How does a small helical protein hold on to a surface where oily side chains lie beside charged ones, and where a loop and strand leave backbone groups open to water? Covering the oily parts is generally favorable, but each polar group that gets buried needs a partner to replace the water it loses. This is the problem posed by our target, an Lrp/AsnC family leucine-responsive transcriptional regulator from Eubacteriales.

Target sequence: MDSIDYNILKLLKNDGRISHEKIAQVVKLSRPAVRSRIVAMEQAGIIEGYSTLVNYDAFGFNIRVFVYVKVMNMSYKNVIRAIYDAVPNQLMIEEYFRISGEWCILLHVMCHSQENITTFVDEILRIESVVATNTVFIFKS

Starting minibinder, 73 residues: SEIERLEREIADLLRRLIAAGDPEAASLLIVHEHYAAMRAKLVPPTPGQARKFIRKLRAYADSLERRLARAQQ

Predicted starting complex, target first:
Amino acid sequence: MDSIDYNILKLLKNDGRISHEKIAQVVKLSRPAVRSRIVAMEQAGIIEGYSTLVNYDAFGFNIRVFVYVKVMNMSYKNVIRAIYDAVPNQLMIEEYFRISGEWCILLHVMCHSQENITTFVDEILRIESVVATNTVFIFKS
Amino acid sequence: SEIERLEREIADLLRRLIAAGDPEAASLLIVHEHYAAMRAKLVPPTPGQARKFIRKLRAYADSLERRLARAQQ
């Protein structure tokens, strides 16, 4: 990855909708040369993909929490499946992590109401191998 | 599979509720589509998990059908 590739990456990070023609003008290459470099970075896994930032508050997801889940003596994959099957309709698990230490699973959750959280935590605690949860509210800054 | 069929049915019902002006249907569809995509990446359910989840999806689809019927009166 050379300095030209780095500059292309910076432009894409700043504006994922930037045209290859505009990139080519900035880095002083032809459009096909820019495309070739981008494809190479994608194939190498340097560019993992493209996404859109969505304001989920616009859809009523105004509450964000971390839910820590302690699991004993079970496959984490089966517990993750059970957690996803138990979610209420107005709650979204944006992402989950397998984490080290006392807590085994961390969920990043957004939802419409505190009742959504209570219902969800109650369902998680019904999963056989789940021994504890801890919910931490994320304050908006 | 039966889960996939029910997931498509629920998505269709939610789209029809959006078209009927239901104020919550868009957020419900976002959640539904998110979980359908995420479940496809998880380990397959056990037969018991699948039966329980199918009952949950059927109940949800039935409630959406009733809600749509009210919105179209």

The binder meets the target with its second helix, its third helix and the loop between them. All structures and binding effects here are computed predictions, not experimental measurements. Each variant is made from the best design so far and compared with it.

## Variant 1: Q49F

What happens if Q49, on the binder's third helix, becomes phenylalanine?

Prediction: Q49F is expected to be harmful and is not kept. The glutamine only grazes target N78, R81 and A82. A large nonpolar ring may suit this mostly polar patch poorly, but the variant cannot be placed reliably on the target, so its contacts are unknown.

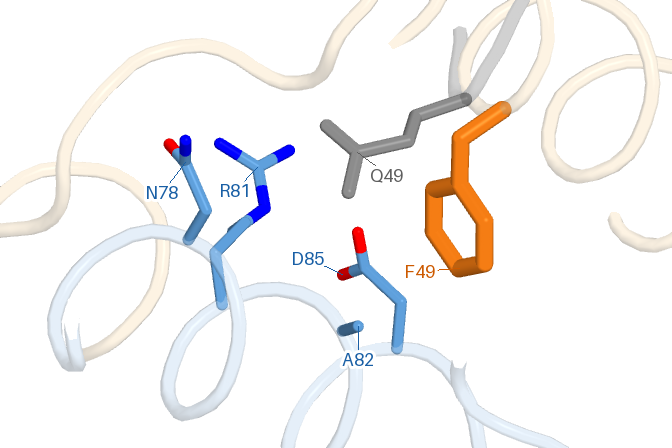
Q49F is shown with the old side chain in gray, the new one in orange, and target N78, R81, A82 and D85 in blue. These views use one predicted model apiece and draw its polar contacts as dashes; only those that persist from model to model count as bonds in the text.

## Variant 2: E24R and V31A

What comes of reversing a charge with E24R and trimming a side chain with V31A, both on the second helix?

Prediction: The pair is predicted to be harmless, with no gain, and is set aside. Binder position 24 skims target Q90 with either charge. Binder V31 rests against target F61, N89 and M92, while alanine keeps only M92, suggesting that some of the valine's reach is dispensable.

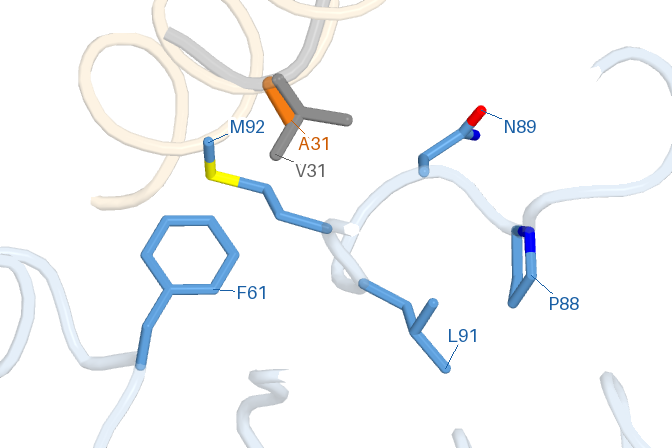
V31A is shown with target F61, N89 and M92.

## Variant 3: L42Y and F53Y

How does the binder take to tyrosine, with L42Y in its loop and F53Y on its third helix?

Prediction: Together they are predicted to be very harmful, and both are dropped. Beforehand, binder L42 lies against target R81 and Y84, and binder F53 against target D85. Afterward, no dependable arrangement of the complex emerges. Crowding is plausible, but neither substitution can be singled out.

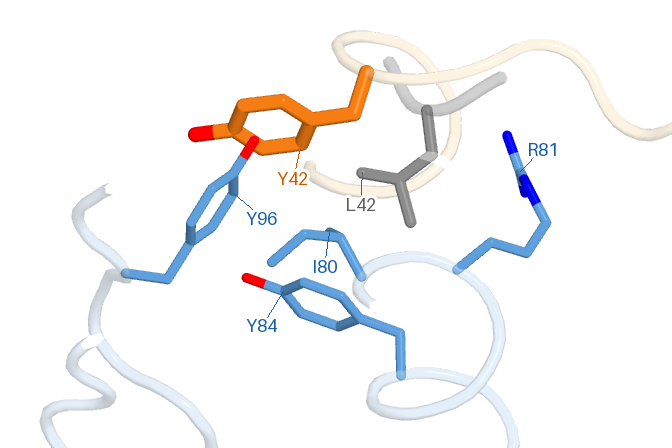
L42Y appears beside target I80, R81, Y84 and Y96.

## Variant 4: V31M and H34F

Suppose the second helix carries larger nonpolar groups, through V31M and H34F. What follows?

Prediction: The modelled effect is harmful, so neither stays. Binder M31 retains target F61 and M92 but loses N89. Binder F34 keeps target M92 and adds Y56, yet cannot make the histidine's hydrogen bond to the backbone of target I93. Extra nonpolar contact may not repay that loss, though the two substitutions are not separated.

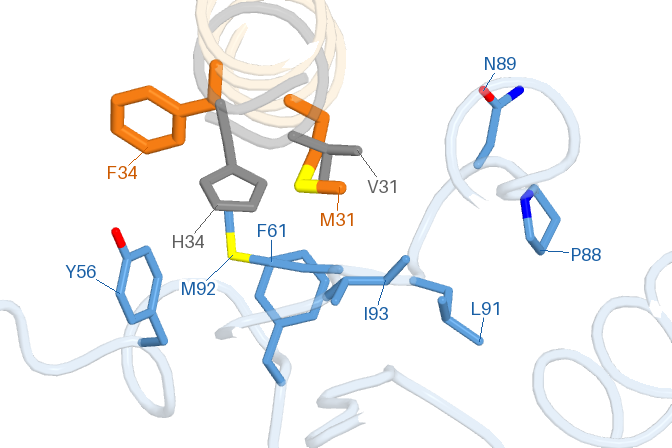
V31M and H34F are drawn with target Y56, F61, M92 and I93.

## Variant 5: V31A and F53L

What if V31A on the second helix is paired with F53L on the third?

Prediction: This combination is predicted to be helpful and becomes the best design so far. Binder A31 touches target F61 and M92, giving up N89, and L53 takes over the phenylalanine's contact with target D85. Binder L28 gains target Q90, while binder Y35 loses target M92 and its hydrogen bonds to the L91 and I93 backbone. These contacts do not readily explain the gain, which belongs to the pair.

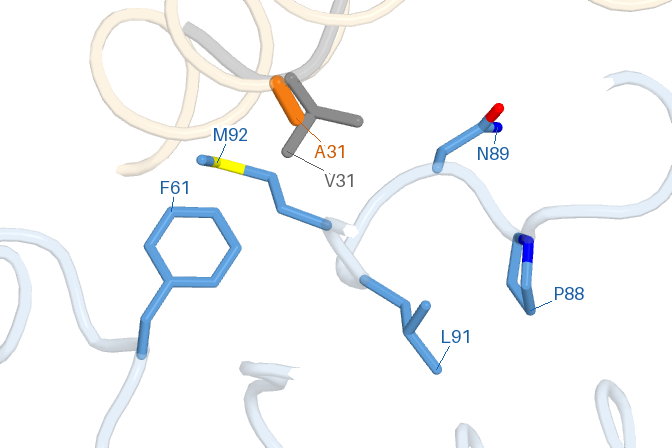
V31A is viewed against target F61, N89, L91 and M92.

## Variant 6: S27G and Y35R

On the second helix, S27G removes a side chain and Y35R trades a ring for a flexible cation. How does the design fare?

Prediction: The substitutions are computed to be helpful, and both are carried forward. Glycine draws binder position 27 away from target F59 and F61. Where binder Y35 leans on target Y84, arginine lies along V87 and N89 and hydrogen-bonds to the backbone of P88, N89 and L91. Its donors plausibly suit the carbonyls of this target loop, although S27G may also contribute.

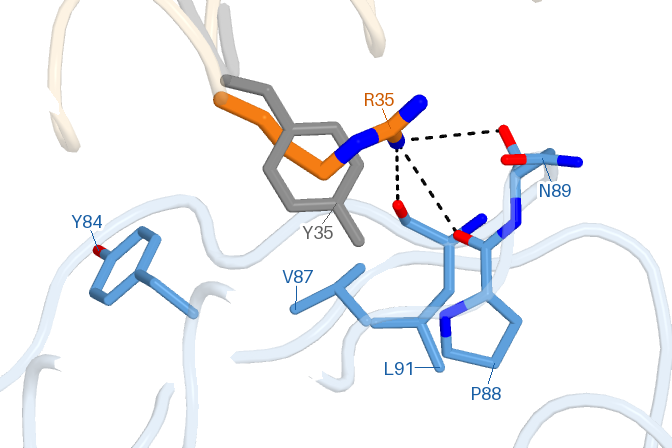
Y35R is shown among target Y84, V87, P88, N89 and L91.

## Variant 7: Q49E and L53A

What do an added acid, Q49E, and a shorter side chain, L53A, do on the third helix?

Prediction: They are predicted to be harmful and are discarded. Of the glutamine's faint contacts, binder E49 keeps only target R81. Binder A53 no longer reaches target D85, and binder K56 loses a hydrogen bond to the backbone of target A86. A new salt bridge from binder R39 to target D85 apparently falls short of compensating.

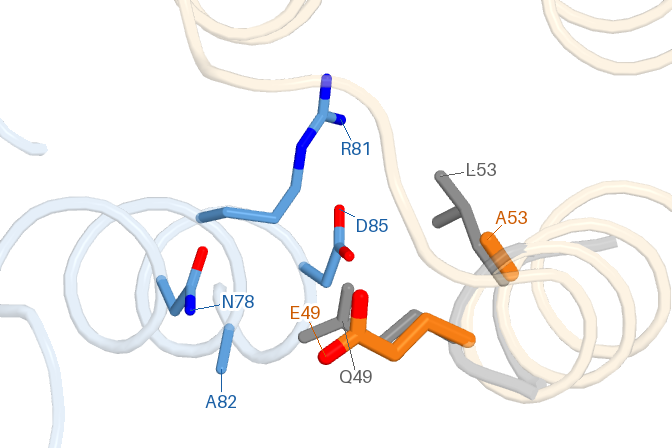
Q49E and L53A appear with target N78, R81, A82 and D85.

## Variant 8: P45A

Does it matter if the binder's loop exchanges a rigid proline for alanine?

Prediction: P45A is expected to be harmless, but brings no advantage and is not adopted. The proline's contact with target R81 fades to a light touch, and binder R39 forms a salt bridge with target D85. The ring seems unnecessary here.

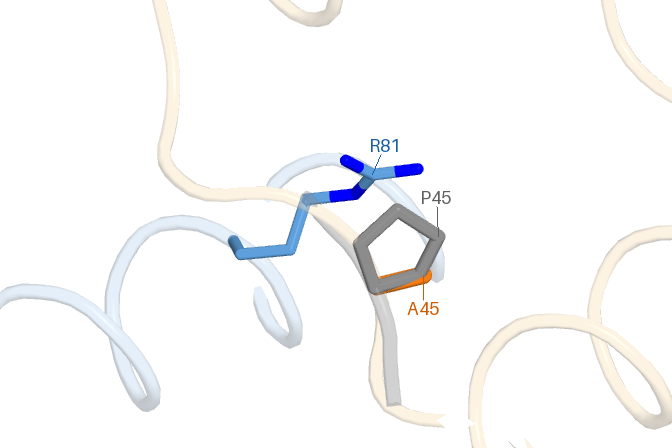
P45A is shown next to target R81.

## Variant 9: H34M and M38L

Where do H34M and M38L, a turn apart on the second helix, take the design?

Prediction: The pair is modelled as severely harmful and is rejected. Binder M34 meets target Y56 and M92 but forfeits the hydrogen bond to the I93 backbone. Binder L38 keeps target Y84 and loses Y96, while binder R39 gains the salt bridge to target D85. Both replacements of H34 remove the same hydrogen bond and accompany a setback, which suggests that it matters, though neither is tested alone.

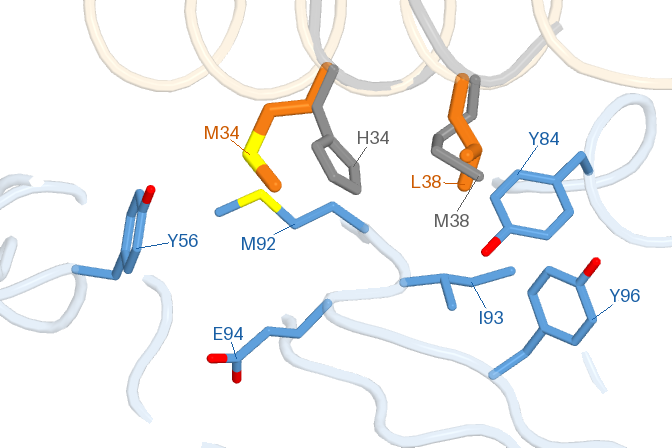
H34M and M38L are drawn with target Y56, Y84, M92, I93 and Y96.

## Variant 10: A26V

What does a branched side chain do in place of A26 on the second helix?

Prediction: A neutral result is predicted for A26V, and alanine stays. Either residue sits against target F59, and the added carbons find no new partner.

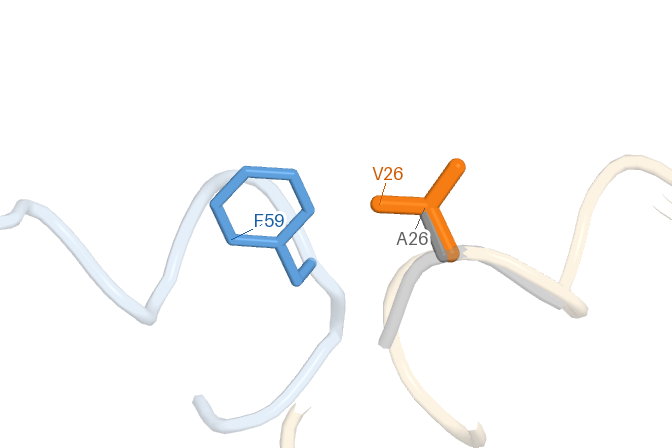
A26V appears beside target F59.

## Variant 11: I30F and Q49E

How about I30F on the second helix, together with Q49E on the third?

Prediction: These are predicted to be harmless, without earning a place. Binder I30 contacts target Y56 and F59, and Q49 brushes the target helix around R81, whereas neither replacement holds a lasting contact. The contacts do not explain why this costs so little. The result does hint that L53A is the costlier substitution in variant 7.

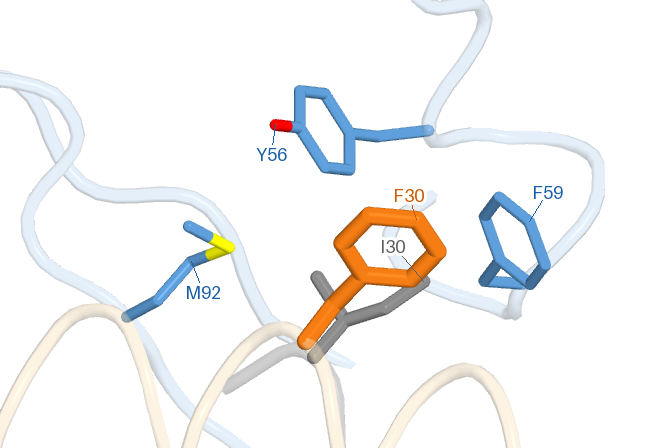
I30F is shown with target Y56, F59 and M92.

## Variant 12: E24Q

Does anything change when E24Q removes a negative charge from the second helix?

Prediction: The substitution is computed to be harmless and is left behind. Acid and amide alike only graze target Q90. As with arginine earlier, charge seems to count for little at this edge.

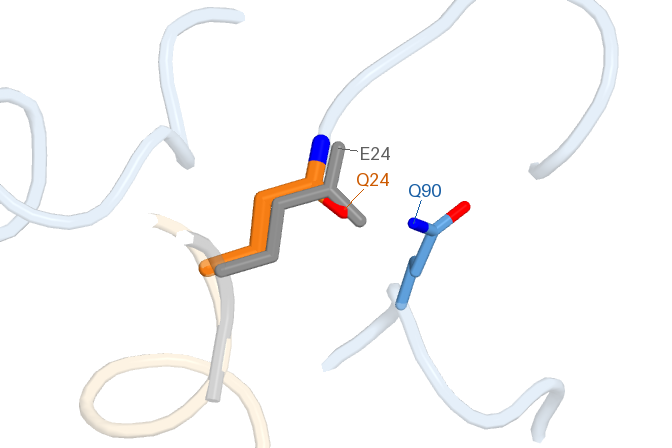
E24Q is drawn near target Q90.

## Variant 13: L28Q and P45A

What results when L28Q makes the second helix more polar and P45A alters the loop?

Prediction: A harmful effect is expected, so the design stays as it is. Binder L28 lies against target N89 and Q90, but glutamine only skims Q90. Binder A45 loosens its contact with target R81, and binder A26 loses target F59. Since P45A alone is harmless, L28Q is the likelier cause, perhaps because a nonpolar side chain settles better against this loop.

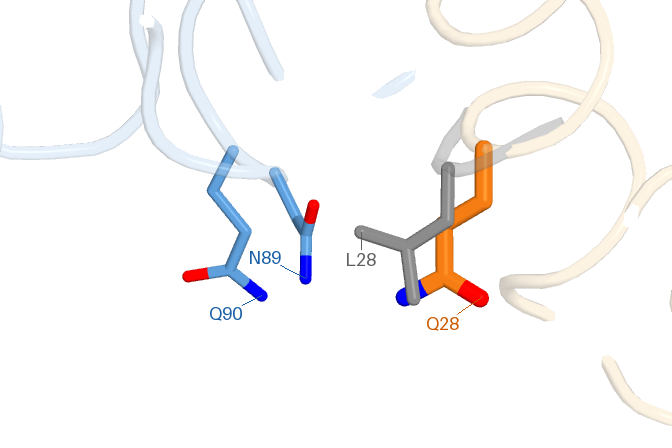
L28Q appears with target N89 and Q90.

## Variant 14: R35N

What happens when the long, charged R35 on the second helix gives way to a short, neutral amide?

Prediction: R35N is predicted to be helpful, giving a new best design so far. Asparagine keeps the contact with target V87 and the hydrogen bond to the L91 backbone, releases P88 and N89, and bonds to the I93 backbone. Binder H34 now also touches target E94 and bonds to its backbone, and binder I30 reaches target F61. An amide can both donate and accept hydrogen bonds, and its short reach may let the helix seat more closely.

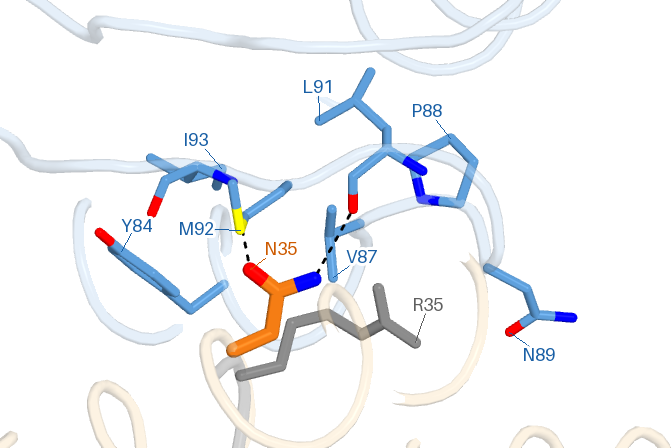
R35N is shown among target V87, P88, N89, L91 and I93.

## Variant 15: L28F and K52N

How do L28F on the second helix and K52N on the third affect the complex?

Prediction: They are modelled as harmless, and neither is retained. Binder position 28 contacts target Q90 as leucine or phenylalanine, consistent with room for different nonpolar shapes. Binder position 52 has no persistent partner on the target in either form.

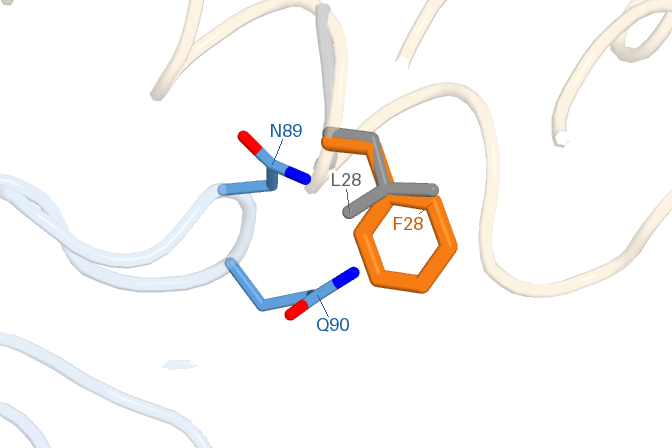
L28F is viewed with target N89 and Q90.

## Variant 16: L42S

What if the binder's loop carries a small polar serine in place of L42?

Prediction: L42S is predicted to be harmful, so leucine remains. It nestles among target I80, R81, Y84 and Y96, of which serine reaches only R81. Binder M38 also loses target Y96, and binder I30 trades target F61 for M92. Serine probably leaves a largely nonpolar hollow unfilled, whereas the tyrosine of variant 3 may overfill it.

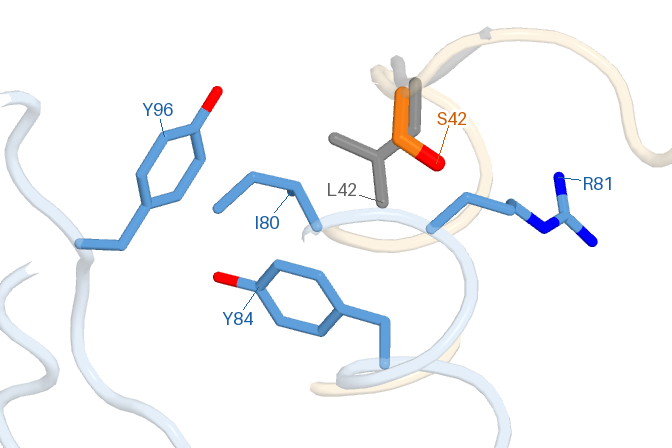
L42S is drawn with target I80, R81, Y84 and Y96.

## Variant 17: Y60F

What is the effect of removing the hydroxyl from Y60 on the third helix?

Prediction: Y60F is expected to be harmless, and is not taken up. Both rings rest on target N89, so the hydroxyl appears dispensable. Binder K56 loses its hydrogen bond to the backbone of target D85 at no evident cost.

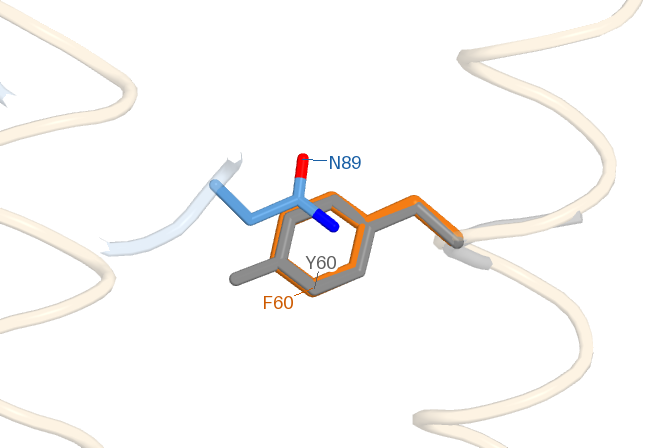
Y60F appears beside target N89.

## The final design

The best design overall is variant 14, which carries S27G, V31A, Y35N and F53L. It is predicted to be far better than the start, and its interface is modelled with confidence.

Final sequence: SEIERLEREIADLLRRLIAAGDPEAAGLLIAHEHNAAMRAKLVPPTPGQARKLIRKLRAYADSLERRLARAQQ

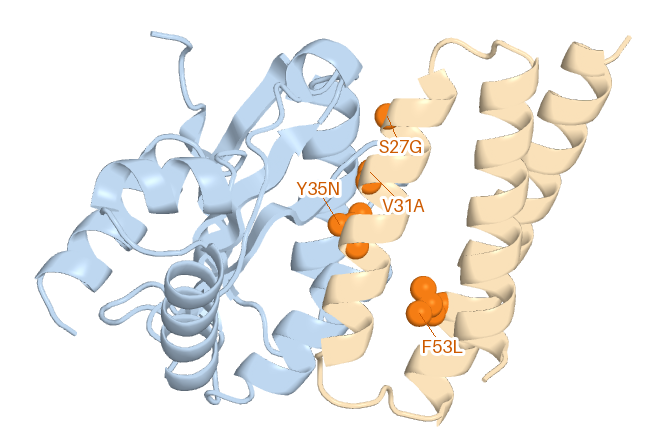
The whole final complex is shown with the target in pale blue, the binder in pale orange, and side chains that differ from the start as orange spheres.

## What does this target want from a binder?

The predictions favor compact polar side chains facing the target's exposed backbone. Binder N35 hydrogen-bonds to target L91 and I93, and binder H34 to target I93 and E94. The evidence for asparagine over arginine is direct, while the case for histidine rests on paired substitutions.

Around this center, the predictions favor nonpolar side chains of suitable size. Binder L42 and M38 cover target Y84 and Y96, a small A31 meets target F61, and leucine or phenylalanine at binder position 28 lies against target Q90. On the binder's third helix, L53 contacts target D85, K56 bonds to the backbone of target D85 and V87, and a ring at position 60 meets target N89. Binder positions 24, 26, 30, 45 and 52 appear more forgiving.

The predictions argue against serine at binder position 42 and phenylalanine at 49. With less certainty, since the substitutions come in pairs, they also disfavor glutamine at 28, tyrosine at 42, alanine at 53, and giving up the hydrogen bonding of H34 for a purely nonpolar side chain.